# Reading a nanobody interface, one round at a time

The target is a metallopeptidase family protein from Bacillota, possibly one domain of a longer chain. The nanobody covers a surface built from two neighbouring pieces: helices rich in acidic residues, and a strand whose exposed backbone can pair with another strand.

Target sequence: MGNLNEKYTIDDVHDMLEEIADTIPDVLFEDLQGGIVLIESAKMHPKSINNNLYINGEYVRNNMYNLIRIYYGSIIKTKGHLPRQQFKDKLEEVLIHEFRHHIEFKCNDFSLIKEDKEYIKKYLERYGK

Starting nanobody sequence: EVQLVESGGGLVEAGGSLRLSCVASGLPSRIRRLAWFRQVPGQEREFVSHIELSGGSTYYADSVKGRFTISRDNAKNAMYLQMNELKPDDTAVYYCAALSAITIERGGNLANVFWGQGTQVTVSS

Backbone model:
């Protein structure tokens, strides 16, 4: 839903992500063959209870082709109300989180994957499960 | 203005070789990769190879590893694909592409990718 009714269009978010990516050392992009793909749609977490647990980004590990996906639809629904700098800060947080997965995969470090699991656990506890 | 001009396609017998060229001009500073894709009519474009502009690291699809070599000449703003041991399955239109760090997928289509017009490669059996 990158339409004119949103505070930040998909093109706006693309430009912010490019600015953020310009600050990331080139060496961290090594072996990220698919780069970063900004996807117009939202993605709902399969364990979402009230349609309120969105996936904002994900690191896709493919032995042949590794990439980061960033879901514009998800980010707009969860952060789209924020002032521009705060929104960009959250966007950076999402992107850097996925880069951590990439670095952990390259270094055989699984600590960040556990961090994602703990986040989901806390989310479910918050909603009375 | 961004221009990507491919050349070097043609007809070749199986087992033969071709060298594709892509001359790029006007590339935005955000471009990080130059790539080759290929497309058979009725199918989606398939990744073949890319080269990183920073550091020169290369990557190849499994179907072409060991047979194809991507290279770059910075002085000529040119990228090359040396294709050896060609097979009939390599028959396709080959596209040069320039990609930034972020590509957009909108309605199933990739945006912010700069594409050449393509060059036909035909491998006869």

Both chains are numbered sequentially as shown, so nanobody numbers follow no antibody scheme. In the starting model, CDR3 does most of the work. Its backbone pairs with target residues Ile36, Leu38 and Glu40, while Ile102 sits among His14, Leu17, Glu18 and Ile36. CDR1 and CDR2 cover the neighbouring surface around Asp26, Phe29 and Gln33.

The structures here, and the verdicts on binding drawn from their interfaces, are computer predictions, not laboratory measurements. Each round changes the best design so far, and a change is kept only if the prediction improves. Mutations arrive in groups, so a result belongs to the group.

## p.Arg30Thr, p.Arg33Tyr and p.Ile104Arg

What if two CDR1 arginines become threonine and tyrosine, while an isoleucine in CDR3 becomes arginine? The new version is predicted to bind far worse, so the starting design stays. Arg30 rested against target Glu18, and Thr30 hardly reaches it. Arg33 hydrogen-bonded to the backbone of Gln33, a bond Tyr33 does not make. Arg104 does gain a salt bridge with Asp11, but the nanobody's own Arg106 loses its bridge to that same residue. The new charge seems to replace an attraction rather than add one.

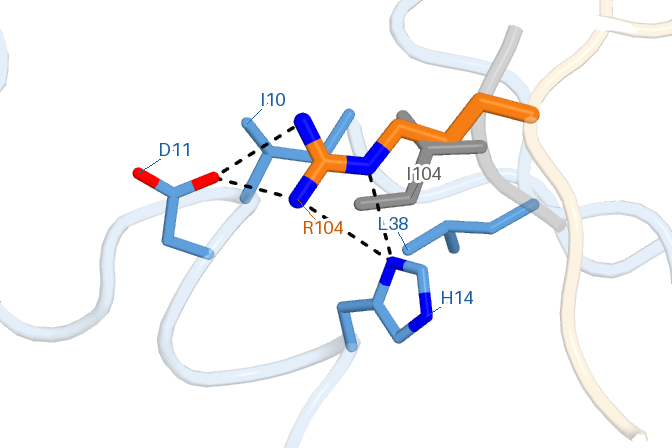
Close-up of p.Ile104Arg with target residues Ile10, Asp11, His14 and Leu38 in blue, the old side chain in gray and the new one in orange. These views use one predicted model apiece and draw its polar contacts as dashes; only those that persist from model to model count as bonds in the text.

## p.Arg33Thr, p.Ser100Glu and p.Ile104Asn

Would polar or acidic side chains do better at Arg33 in CDR1 and at Ser100 and Ile104 in CDR3? The modelled interaction becomes far weaker, and the starting design remains. Ser100 had hydrogen-bonded to target Glu18, and Ile104 had nestled against Ile10, His14 and Leu38. The model finds no dependable placement for the new version, so its contacts cannot be read. One likely problem is Glu100, which would bring negative charge towards an acidic residue.

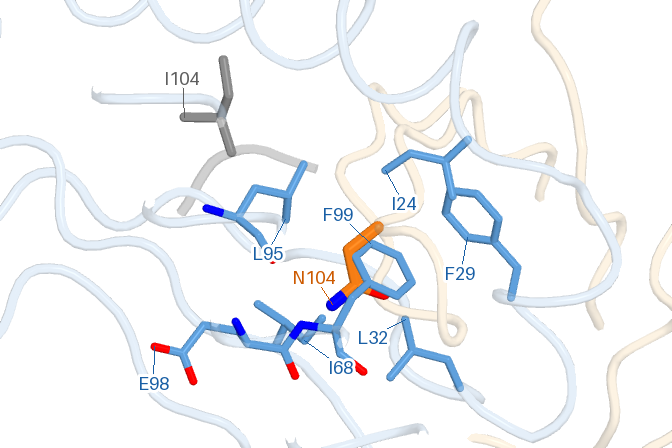
Close-up of p.Ile104Asn, laid onto the earlier design's pose, with target residues Ile24, Phe29, Leu32, Ile68, Leu95, Glu98 and Phe99.

## p.Ser100Thr, p.Ala111Gly and p.Asn112Leu

How much can CDR3 tolerate if Ser100 gains a methyl group, Ala111 loses one and Asn112 becomes greasy? This trio is predicted to bind worse, though not drastically, and is set aside. Thr100 keeps the hydrogen bond to target Glu18, and position 111 has no steady contact before or after. The visible loss is at 112, where asparagine's hydrogen bond to His14 gives way to leucine's purely nonpolar contact. Losing that polar partner may be part of the cost.

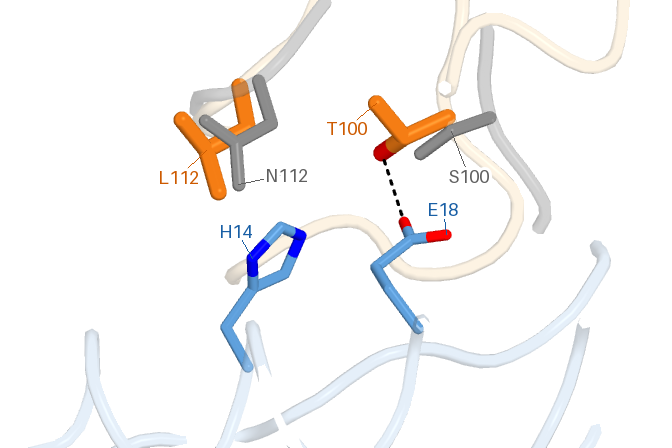
Close-up of p.Ser100Thr and p.Asn112Leu with target residues His14 and Glu18.

## p.Arg33Leu and p.Thr103Ala

Position 103 pairs with the target strand through its backbone, so does its side chain matter? Here it is trimmed to alanine, while Arg33 in CDR1 becomes leucine. The pair is predicted to bind far worse and is dropped. Ala103 keeps both backbone pairings, with Ile36 and Leu38. Leu33, however, has no steady target contact, perhaps because it cannot replace arginine's polar bond to the Gln33 backbone. Nearby, Arg32 loses its contact with Phe29 and Ile104 its contact with Leu38.

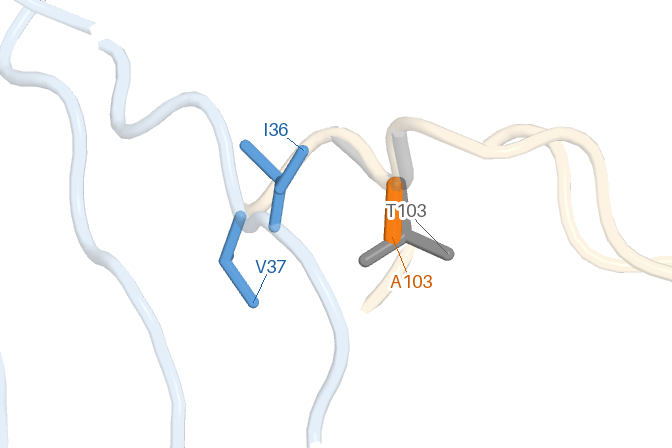
Close-up of p.Thr103Ala with target residues Ile36 and Val37.

## p.Ile102Asn, p.Arg106Ser and p.Gly107Met

Can the middle of CDR3 swap a greasy residue for asparagine, an arginine for serine and a glycine for methionine? The modelled interaction gets far weaker, and the starting design stands. Ile102 had filled a largely nonpolar spot between His14, Leu17, Glu18 and Ile36, while Arg106 had bridged to Asp11. The new pose is too uncertain to show what replaces them. Polar Asn102 probably suits that greasy spot poorly, and Ser106 has no charge to offer Asp11.

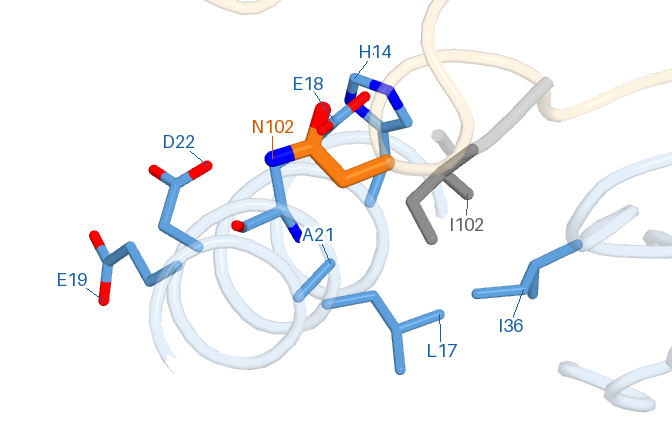
Close-up of p.Ile102Asn, laid onto the earlier design's pose, with target residues His14, Leu17, Glu18, Glu19, Ala21, Asp22 and Ile36.

## p.Arg33Ser, p.Tyr59Ile and p.Arg106His

What follows when each CDR loop gives up one large side chain: Arg33 to serine, Tyr59 in CDR2 to isoleucine, and Arg106 in CDR3 to histidine? The result is predicted to bind far worse, so nothing carries over. Tyr59 had covered target residues Gln33, Met64 and Tyr65, and the two arginines had supplied a hydrogen bond and a salt bridge. No trustworthy arrangement emerges for the replacements. Isoleucine lacks tyrosine's broad aromatic ring, which may leave that patch less well covered.

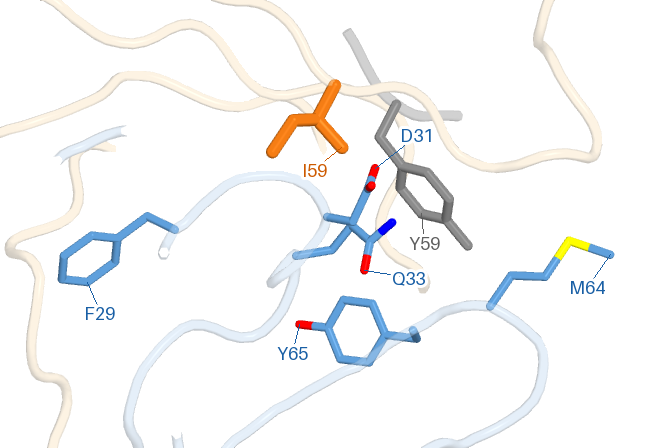
Close-up of p.Tyr59Ile with target residues Phe29, Asp31, Gln33, Met64 and Tyr65.

## p.Tyr59Arg and p.Ser100Ile

Could a long, charged arginine stand in for Tyr59, while Ser100 turns into greasy isoleucine? The pair is predicted to bind far worse, and the best design so far is unchanged. The model is unsure where the new side chains go, so only the old contacts are informative. Of the two changes, the second has the plainer chemistry: isoleucine has no hydroxyl with which to keep serine's hydrogen bond to target Glu18.

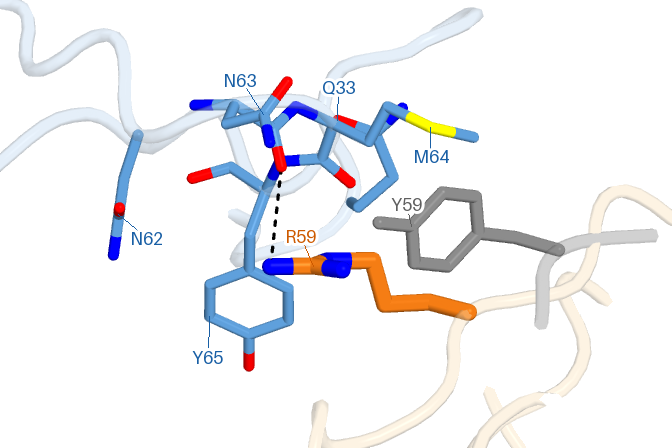
Close-up of p.Tyr59Arg with target residues Gln33, Asn62, Asn63, Met64 and Tyr65.

## p.Arg33Leu and p.Asn112Thr

Leucine returns at position 33, now beside a threonine at CDR3 position 112; is this a better partner? Again the modelled interaction becomes far weaker, and the mutations are discarded. Leu33 makes no steady contact, and Thr112 only grazes His14, where asparagine had formed a hydrogen bond. The backbone of Ile102 also loses its bond to Glu18. Threonine's smaller size may explain its weak hold on His14.

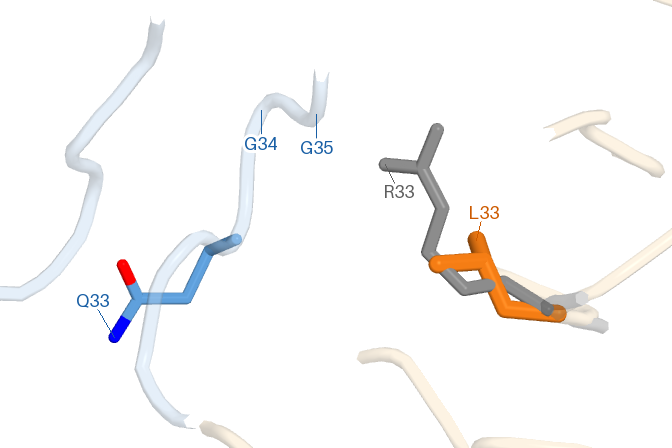
Close-up of p.Arg33Leu with target residues Gln33, Gly34 and Gly35.

## p.Tyr59Arg, p.Ser100Asp and p.Ile102Tyr

What if Arg59 is tried again, with aspartate at 100 and a bulky tyrosine at 102? This combination is predicted to bind far worse and goes no further. Its placement is unreliable, so the new contacts stay unknown. Two mismatches are plausible: Asp100 faces the like charge of Glu18, and Tyr102 is much larger than the isoleucine that fitted among His14, Leu17, Glu18 and Ile36.

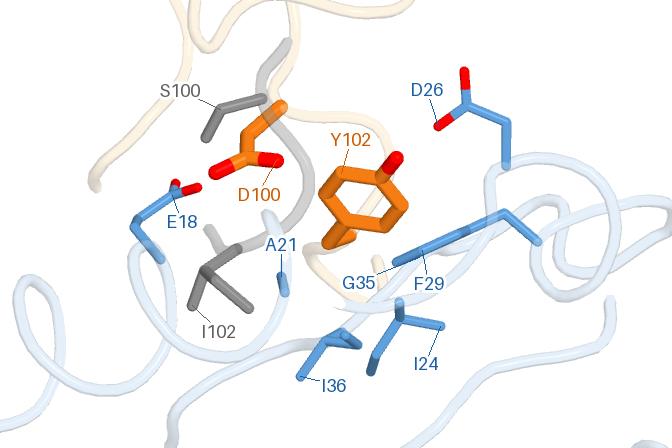
Close-up of p.Ile102Tyr and p.Ser100Asp, laid onto the earlier design's pose, with target residues Glu18, Ala21, Ile24, Asp26, Phe29, Gly35 and Ile36.

## p.Ser57Gly, p.Ile102Val and p.Thr103Leu

How about gentler changes: serine to glycine at CDR2 position 57, isoleucine to slightly smaller valine at 102, and threonine to leucine at 103? This version is predicted to bind better, and all three mutations carry forward. Val102 keeps every contact Ile102 had, and Leu103 keeps its backbone pairing with Ile36 and Leu38. Position 57 has no steady contact either way, and Ile104 even loses touch with Leu38. The contacts therefore do not explain the gain.

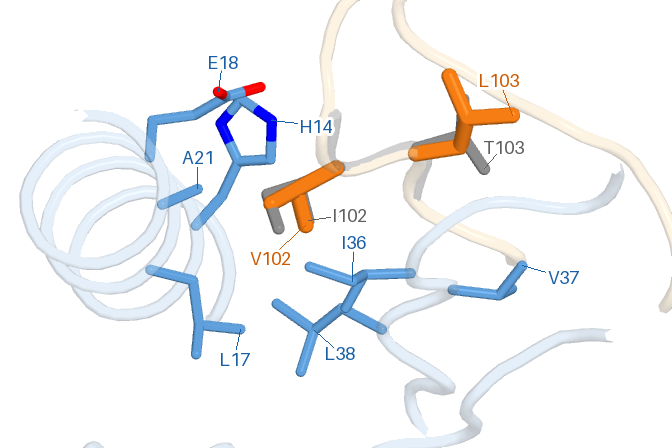
Close-up of p.Ile102Val and p.Thr103Leu with target residues His14, Leu17, Glu18, Ala21, Ile36, Val37 and Leu38.

## p.Glu52Ile, p.Leu110Ile and p.Val113Leu

Glu52 in CDR2 sits near acidic target residues; what happens if it becomes isoleucine, alongside small greasy swaps at CDR3 positions 110 and 113? The modelled interaction gets stronger, and these mutations join the best design so far. Glu52 scarcely met Phe29, whereas Ile52 lies against Asp26, Phe29 and Glu30. Removing a negative charge from this acidic patch, and offering Phe29 a greasy partner, probably helps. Positions 110 and 113 make no steady contact in the new model.

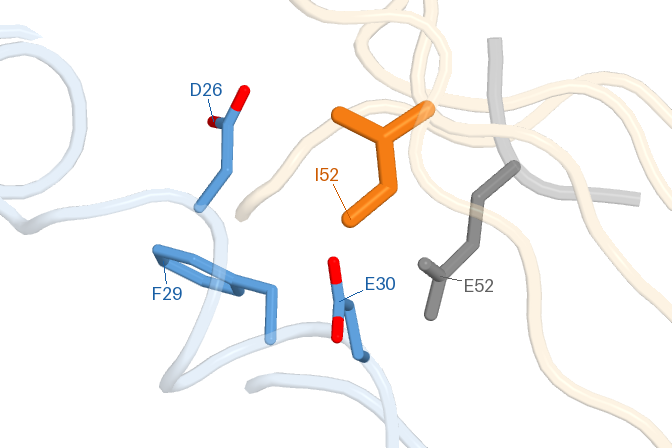
Close-up of p.Glu52Ile with target residues Asp26, Phe29 and Glu30.

## p.Ala111Glu and p.Asn112Arg

Late in CDR3, what do two opposite charges do side by side, glutamate at 111 and arginine at 112? The pair is predicted to bind better, and both are kept. Arg112 forms a salt bridge with Asp11 and rests against His14, replacing asparagine's hydrogen bond there. Glu111 brings its negative charge close to Asp11, which should be unfavourable by itself. The likelier source of the gain is Arg112's opposite charge, though the two were never separated.

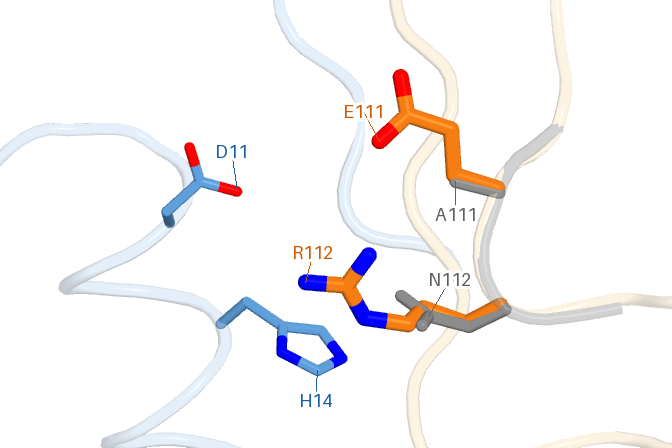
Close-up of p.Asn112Arg and p.Ala111Glu with target residues Asp11 and His14.

## p.Ala101Thr and p.Val102Phe

Is there room for more bulk in the heart of CDR3, with threonine at 101 and phenylalanine at 102? The modelled interaction becomes far weaker, and the previous design stays. Phe102 does reach more of the target, adding Ala21 and Leu95. Yet its backbone bond to Glu18 disappears, as do Ala101's backbone bonds to Glu18 and Ile36. The larger side chains may be pushing the loop out of its pairing position.

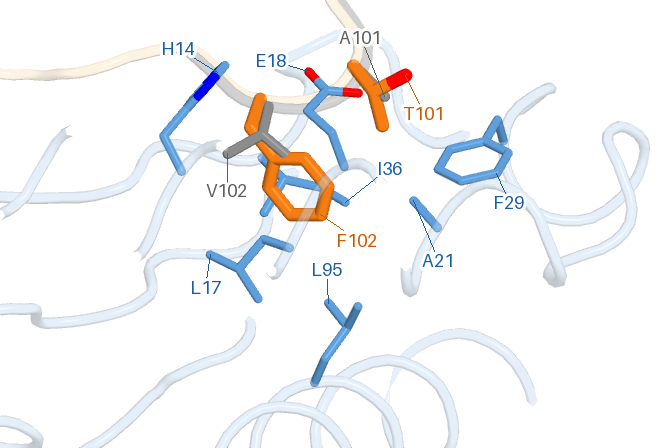
Close-up of p.Val102Phe and p.Ala101Thr with target residues His14, Leu17, Glu18, Ala21, Phe29, Ile36 and Leu95.

## p.Arg32Tyr, p.Leu103Gln and p.Arg112Pro

What if CDR1's Arg32 becomes tyrosine, while CDR3 takes glutamine at 103 and proline at 112? This trio is predicted to bind far worse and is rejected. The whole pose shifts. Arg32 had bridged to Asp26 and hydrogen-bonded to the backbones of Ala21 and Ile24; Tyr32 moves to Leu32, Gln33 and Gly35 instead. Pro112 has no steady contact, while Gln103 keeps its strand pairing. Losing two positive charges that faced Asp26 and Asp11 is a likely part of the cost.

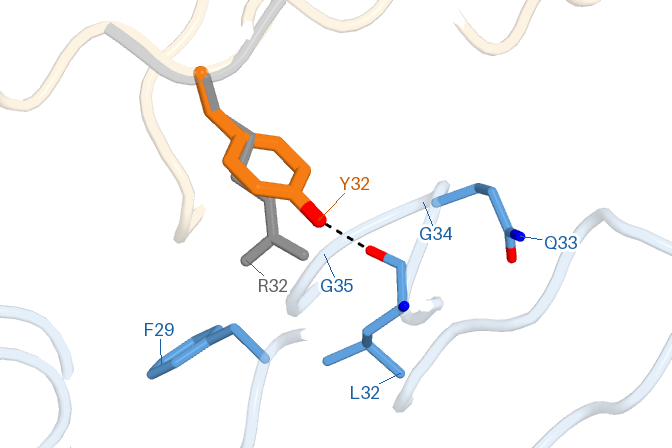
Close-up of p.Arg32Tyr, with the old binder laid onto the new pose, and target residues Phe29, Leu32, Gln33, Gly34 and Gly35.

## p.Ile52Phe and p.Leu103Tyr

Would aromatic rings improve on Ile52 and Leu103? The pair is predicted to bind worse, so both revert. Phe52 touches the same three residues as Ile52, and Tyr103 even adds a hydrogen bond to the backbone of Gly34. Meanwhile Ser54 and Gly55 in CDR2 lose their hydrogen bonds to Asp26. That loss may contribute, but the contacts give no clear verdict.

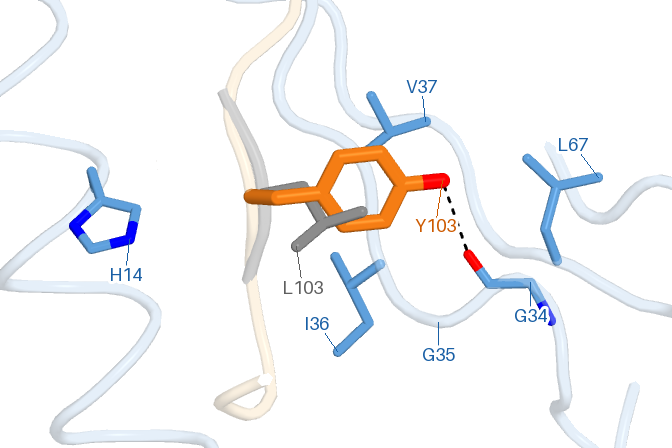
Close-up of p.Leu103Tyr with target residues His14, Gly34, Gly35, Ile36, Val37 and Leu67.

## The design that remains

The best design overall is the one holding p.Ser57Gly, p.Ile102Val, p.Thr103Leu, p.Glu52Ile, p.Leu110Ile, p.Val113Leu, p.Ala111Glu and p.Asn112Arg. It is predicted to bind far better than the starting nanobody.

Final nanobody sequence: EVQLVESGGGLVEAGGSLRLSCVASGLPSRIRRLAWFRQVPGQEREFVSHIILSGGGTYYADSVKGRFTISRDNAKNAMYLQMNELKPDDTAVYYCAALSAVLIERGGNIERLFWGQGTQVTVSS

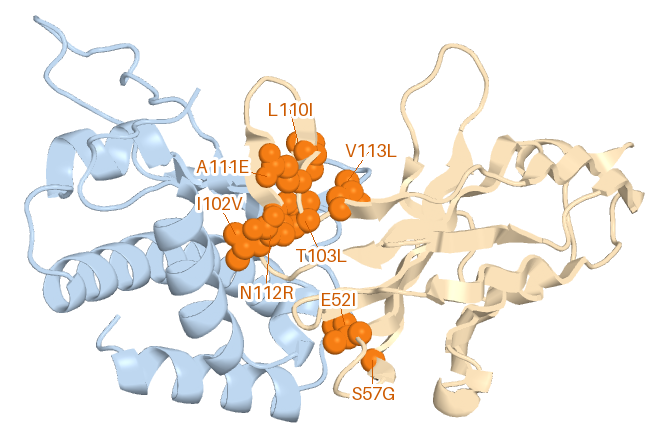
The whole final complex, with the target in pale blue, the binder in pale orange and the side chains that differ from the start as orange spheres.

## What this target wants from a binder

The predictions favor a CDR3 whose backbone pairs with the target strand at Ile36, Leu38 and Glu40. At its centre, position 102 wants a compact, branched, greasy side chain: valine and isoleucine serve, while groups containing asparagine, tyrosine or phenylalanine there fare far worse. Position 103 is subtler. Leucine belongs to an improved group, but alanine, glutamine and tyrosine keep the strand pairing in groups that decline, so pairing alone is not enough.

Around the strand, the target's acidic residues reward positive charge. Arg32 faces Asp26, while Arg106 and Arg112 face Asp11. Position 100 favors serine, whose hydrogen bond reaches Glu18; groups with acidic or greasy replacements do far worse, and even threonine, which keeps the bond, sits in a weaker group. At position 52, isoleucine suits Phe29 and its acidic neighbours better than the original glutamate seems to.

Arg33 and Tyr59 look worth keeping, since every group that replaces either one is predicted to bind far worse. What to avoid is extra negative charge near Glu18 or Asp26, bulk at 102, and the loss of arginines that face acidic residues. Because mutations always came together, these remain well-supported leanings rather than isolated effects.